Substitutions in a nanobody against a bacterial DUF465 domain-containing protein

The target, DUF465 domain-containing protein: MDFLRPDIQDRLTKENFEFKKLLEEHRAADERLNYLRNKIRLSAKETIEEVELKKAKLRAKERIYHIVEEFKGRGQ

The starting nanobody (both chains numbered sequentially): QVQLVESGGGLVQVGGSLRLSCVVSGSSFEYSGVGWYRQAPGKRREMVADILPFGSTDYAGSVKGRFTISRDNAKKTSYLQMNNVKPEDTGVYYCRLTLGREYWGQGTQVTVSS

The structures and binding effects described here, however plausible, were computed and not measured.

1. If F54→Y were made in CDR2, binding to the target would probably improve. F54 lay against target E24, R27 and A28, with its backbone hydrogen-bonded to E24. Tyrosine kept all of this except the R27 contact, and added hydrogen bonds to target E31 and the backbone of A28. The new hydroxyl likely gave the ring a polar anchor on the helix. This variant became the incumbent.

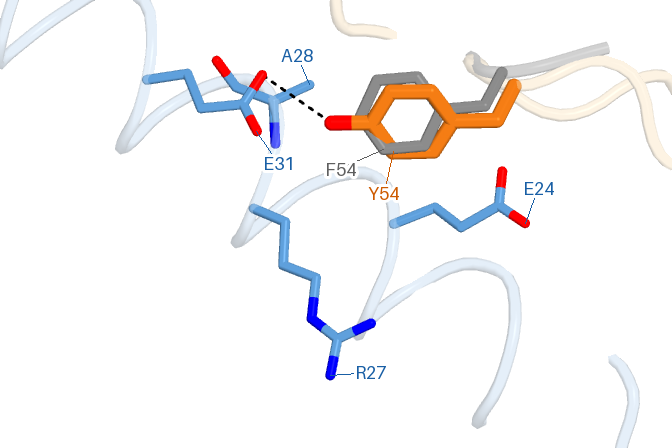
F54→Y beside target E24, R27, A28 and E31, with the old side chain gray, the new one orange and target residues blue. The close-ups each come from a single predicted structure, whose polar contacts are dashed; the description keeps to bonds found in a majority of the models.

2. There was reason to expect that S56→Y/R101→D would make binding much weaker. In CDR2, S56 had hydrogen-bonded to target K20, while R101 in CDR3 only grazed target R59. The variant could not be placed on the target with confidence, so there were no new contacts to interpret and neither substitution could be singled out.

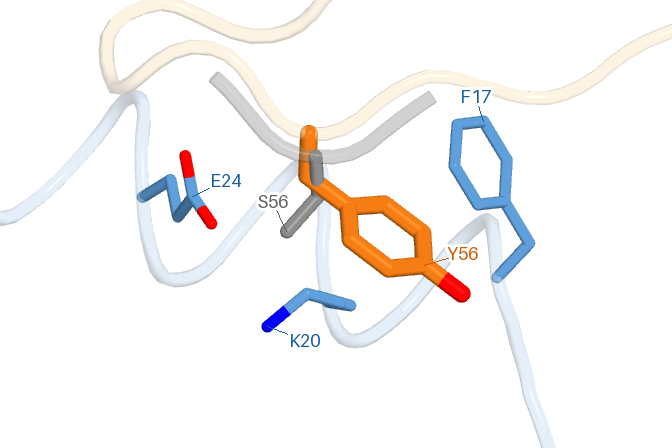
S56→Y with target F17, K20 and E24.

3. Assuming the binder acquired P53→Y in CDR2, the modelled complex would be far less stable. Proline had rested on target E24 and E25, whereas tyrosine made only a backbone hydrogen bond to E24. Binder G33 lost its backbone bond to E25, and binder Y54 lost its packing on E24 and its bond to A28. A new salt bridge from binder D50 to target K21 did not compensate. Replacing the compact, rigid proline seemed to unseat its neighbors.

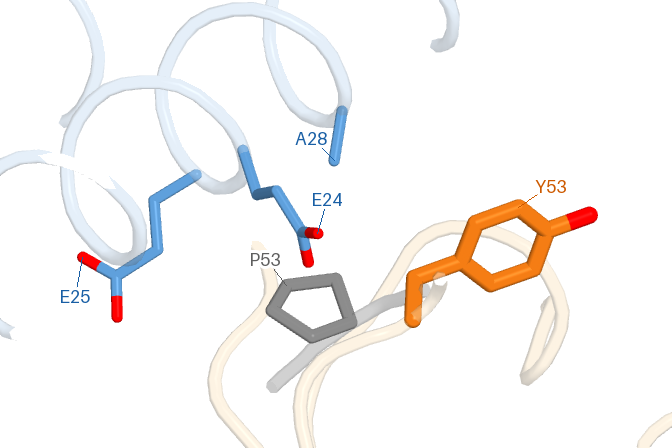
P53→Y with target E24, E25 and A28.

4. Predicted binding after S56→T was reduced. Threonine retains a hydroxyl, yet the serine's hydrogen bond to target K20 disappeared, leaving only faint contact with target F17, K20 and E24. The extra methyl group may have kept the hydroxyl from pointing the right way at this CDR2 position.

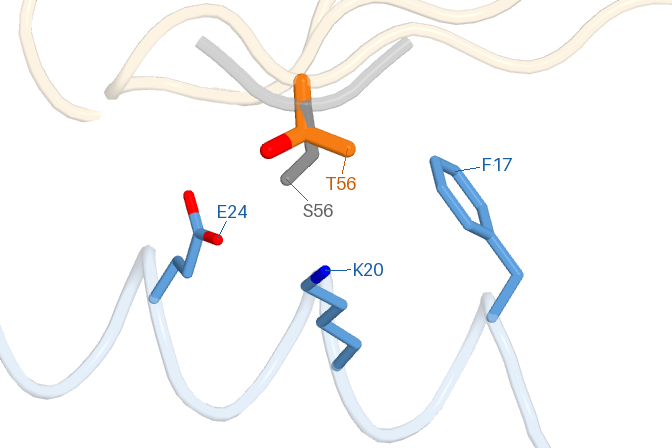
S56→T with target F17, K20 and E24.

5. The bottom line on S32→K/T98→E was much poorer predicted binding. In CDR1, position 32 merely brushed target E25 as either serine or lysine. In CDR3, T98 had hydrogen-bonded to E25, and glutamate traded that for a salt bridge with target K21 while bringing its negative charge close to E25. Repulsion may have outweighed the new pairing, although the lysine could also have contributed to the loss.

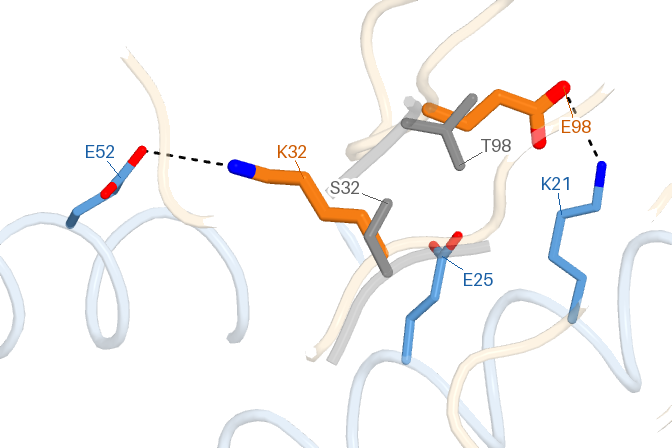
S32→K and T98→E with target K21, E25 and E52.

6. Variant L52→F showed a large loss in computed affinity. This CDR2 leucine had sat against target F17, K20, K21 and E24, while phenylalanine touched F17, K21 and E25. Nearby, binder P53 gained contact with target A28, and binder S56 switched its hydrogen bond from K20 to E24. Binder D50 came off F17, and binder Y54 lost its bond to the A28 backbone. The ring was probably too bulky to fit without shifting the loop.

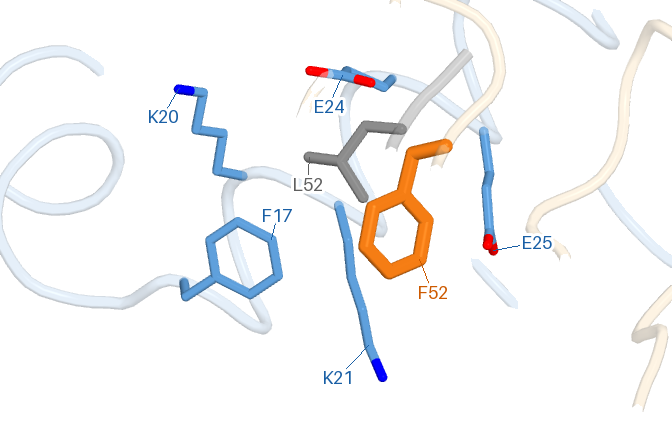
L52→F with target F17, K20, K21, E24 and E25.

7. With Y31→W in CDR1, binding would probably be compromised. Tyrosine had lain against target A28 and R32, and tryptophan kept both and also reached target L53. The contacts alone did not explain the decline. One possibility is that the larger ring was an awkward fit despite touching more of the surface.

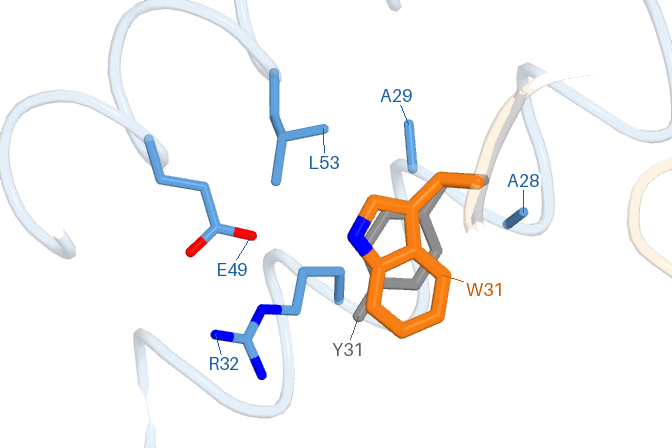
Y31→W with target A28, A29, R32, E49 and L53.

8. There was reason to expect that Y31→V would make binding stronger. Valine gave up the tyrosine's contact with target R32, kept A28 and picked up A29 and L53. Alanines leave a helix surface shallow and nonpolar, and a short branched side chain can settle closely against it. Since tryptophan had also reached L53, compactness seemed a better explanation than that contact alone. The variant became the incumbent, carrying V31 and Y54.

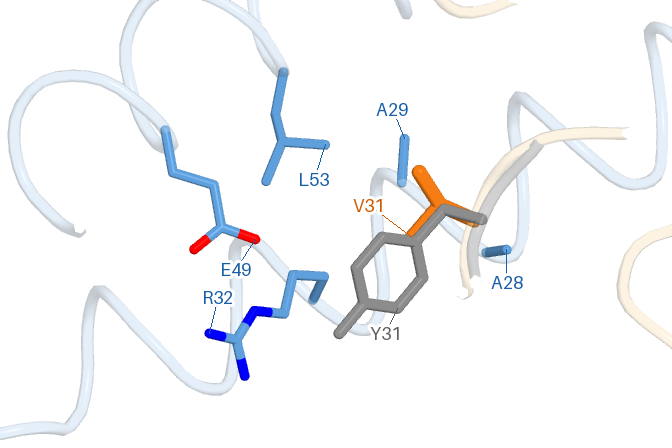
Y31→V with target A28, A29, R32, E49 and L53.

9. Assuming the binder took on S28→D/Y54→R, the complex was predicted to be much less stable. In CDR1, S28 had touched and hydrogen-bonded to target E49. Aspartate stayed in contact but replaced the bond with a clash of negative charges. Arginine at 54 still engaged target E24 and formed a salt bridge with E31, but lost the tyrosine's packing and hydrogen bond at A28. Either change could have been costly, and their effects were not separated.

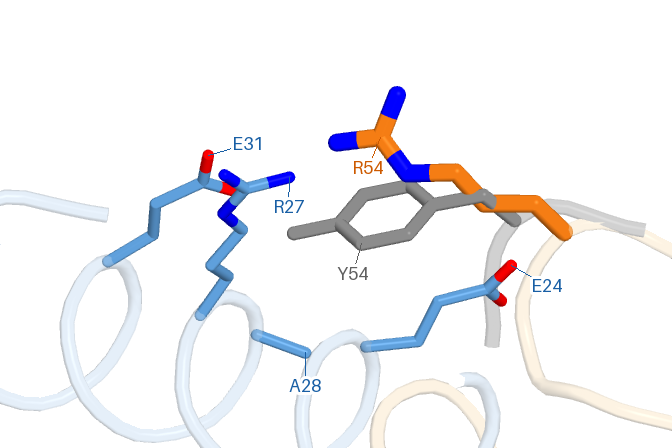
Y54→R with target E24, R27, A28 and E31.

10. Binding after Y54→W/R101→Q was sharply reduced in the prediction. No reliable binding orientation emerged. Tryptophan lacks the hydroxyl that presumably linked Y54 to target E31 and the A28 backbone, which made it a reasonable suspect. Still, binder R101, despite its marginal contact with target R59, had now been replaced in both variants that lacked a dependable model, so it could not be dismissed.

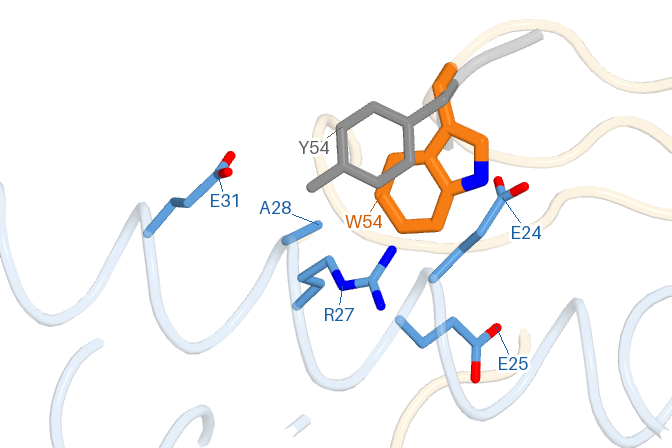
Y54→W laid onto the earlier design's pose, with target E24, E25, R27, A28 and E31.

11. For P53→D, the bottom line was far poorer expected binding. The proline had packed against target E24 and E25, and the variant gave no trustworthy arrangement of the complex. An aspartate beside those glutamates would plausibly be repelled. Neutral tyrosine had also fared badly here, however, so losing the proline's shape may have mattered as much as adding charge.

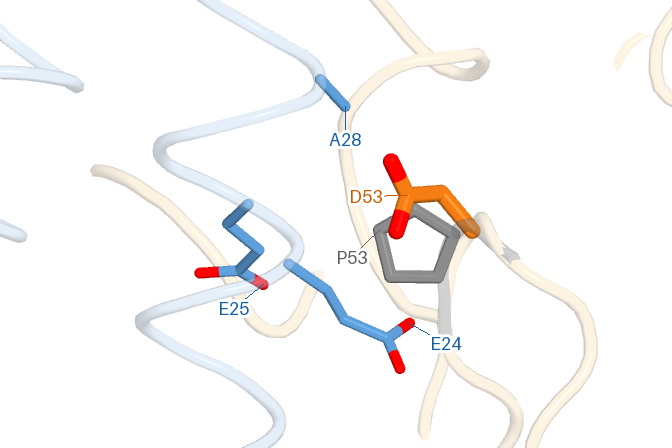
P53→D laid onto the earlier design's pose, with target E24, E25 and A28.

12. Variant D58→N left predicted affinity essentially unchanged. Aspartate and asparagine both leaned on target F17 from this CDR2 position. They are nearly the same size and shape, which suggested that the contact did not depend on the negative charge. The incumbent kept D58.

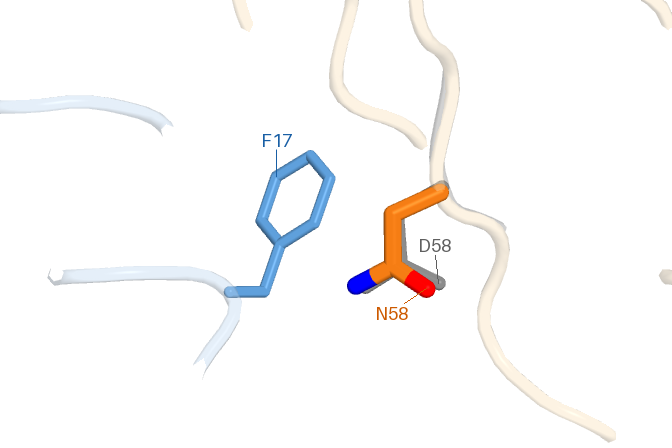
D58→N with target F17.

13. If Y54→V were made, binding would probably be badly compromised. Valine still touched target E24, but lost the packing on A28 and the hydrogen bonds to E24, A28 and E31. Binder S56 also let go of target K20, and binder R96 came near the similarly charged target R63. The side chain that had suited position 31 was evidently too short here, and it had no polar tip to offer.

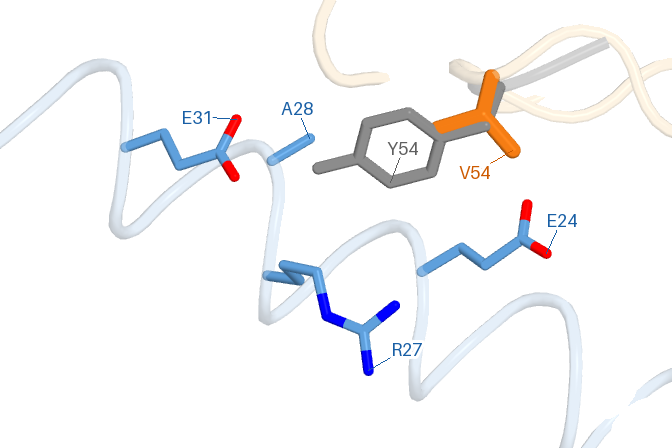
Y54→V with target E24, R27, A28 and E31.

14. S27→R in CDR1 could be expected to make binding much weaker. The serine had no consistent contact with the target, and the arginine variant could not be positioned reliably, so contacts offered no explanation. An effect on the loop's conformation was possible but unproven.

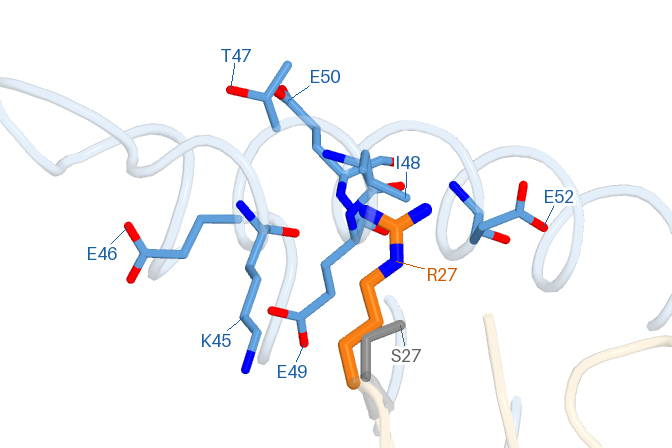
S27→R laid onto the earlier design's pose, with target K45, E46, T47, I48, E49, E50 and E52.

15. Assuming the binder acquired P53→A, the computed complex would be far less stable. The proline's packing on target E24 and E25 gave way to glancing contact with E24 and A28. Alanine adds neither bulk nor charge, so this result, alongside tyrosine and aspartate, pointed to the proline itself. Its ring probably both filled the space and held CDR2 in a useful shape.

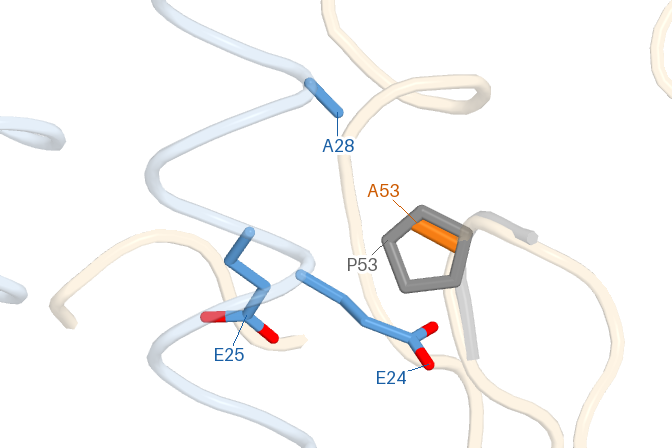
P53→A with target E24, E25 and A28.

16. Binding after T98→W was predicted to be greatly reduced. Tryptophan lay against target K21 but gave up the threonine's hydrogen bond to E25. As in the variant with glutamate here, a longer side chain reached K21 at the expense of that bond, suggesting that a small, neutral, polar residue better suited this part of CDR3.

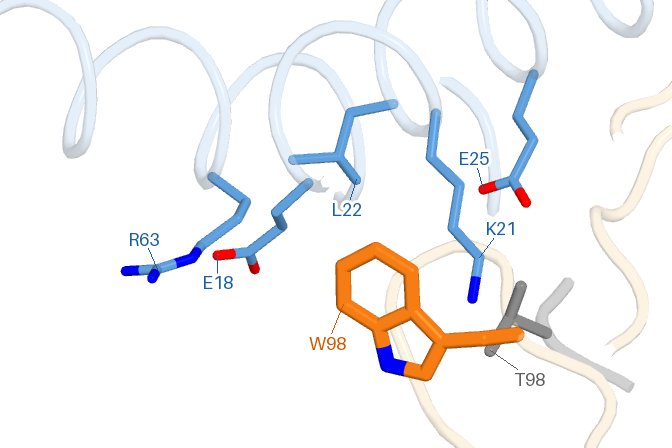
T98→W with target E18, K21, L22, E25 and R63.

17. The bottom line on R96→Y in CDR3 was poorer modelled binding. Arginine had sat close to target K21, an apparently unfavorable meeting of positive charges, and tyrosine removed that charge while hardly touching K21. These contacts did not account for the loss. The arginine may have supported the loop or complemented acidic target residues farther away.

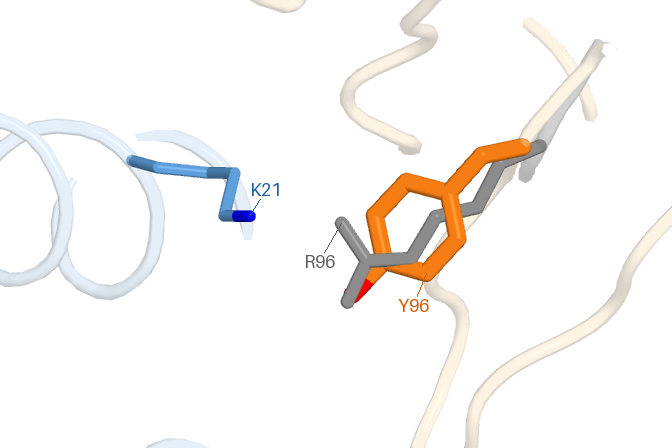
R96→Y with target K21.

18. Variant G33→A/L52→A gave a gain in predicted affinity. In CDR1, alanine kept the glycine's backbone hydrogen bond to target E25 and added packing on K21 and E25. In CDR2, the shorter A52 released target F17 and K20 but stayed against K21 and E24. Binder S56 now packed on K20, and binder D50 formed a salt bridge with K21, though it also approached the acidic target E18. Adding a methyl on one loop while trimming the other may have let the helix seat more closely, but neither substitution was tested alone. Both were carried forward.

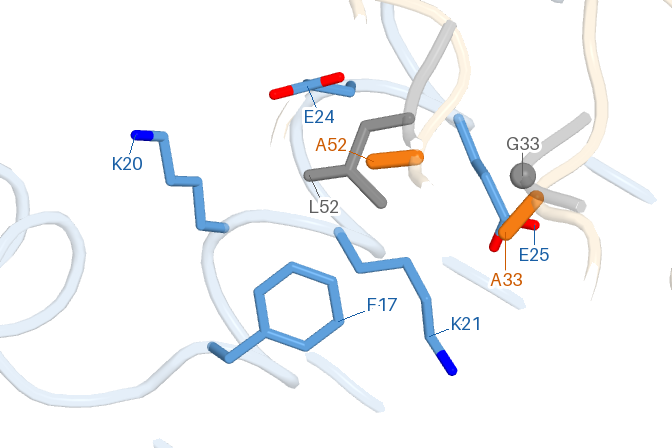
G33→A and L52→A with target F17, K20, K21, E24 and E25.

The best design overall was this last incumbent, Y31→V/G33→A/L52→A/F54→Y. It had a confidently modelled interface and was predicted to bind far better than the starting nanobody.

Its sequence: QVQLVESGGGLVQVGGSLRLSCVVSGSSFEVSAVGWYRQAPGKRREMVADIAPYGSTDYAGSVKGRFTISRDNAKKTSYLQMNNVKPEDTGVYYCRLTLGREYWGQGTQVTVSS

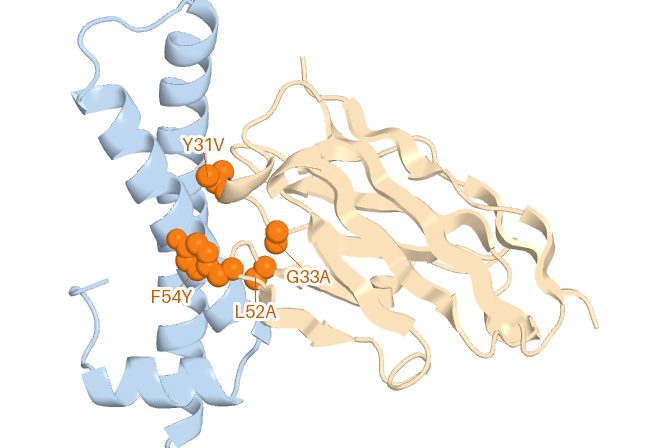
The whole final complex, with the target pale blue, the binder pale orange and the side chains that differ from the start as orange spheres.

Taken together, the predictions favored a close fit of CDR1 and CDR2 along the target helix from F17 to E31. On the binder, position 54 did best with tyrosine, whose ring covered target E24, R27 and A28 in the final model and whose hydroxyl could reach E31 and the A28 backbone. Position 53 needed proline against E24 and E25. Position 31 preferred a compact hydrophobic side chain for target A28, A29 and L53, and alanines at 33 and 52, as a pair, suited the surface around K21, E24 and E25.

Around that core, the predictions supported keeping small hydroxyl residues. Binder S56 hydrogen-bonded to target K20 and E24, and binder S28 to target E49. T98 was also worth keeping, although it ended up against target R59 rather than bonded to E25. Binder D50 paired with target K21, while position 58 accepted either aspartate or asparagine against F17.

The changes to avoid were larger aromatics at binder positions 31, 52 and 98, any of the tested replacements for P53 or S56, arginine at 27, tyrosine at 96 and, less certainly, acidic side chains next to the target's glutamates. A new salt bridge or an extra contact was not enough to improve predicted binding when existing packing and hydrogen bonds were given up for it.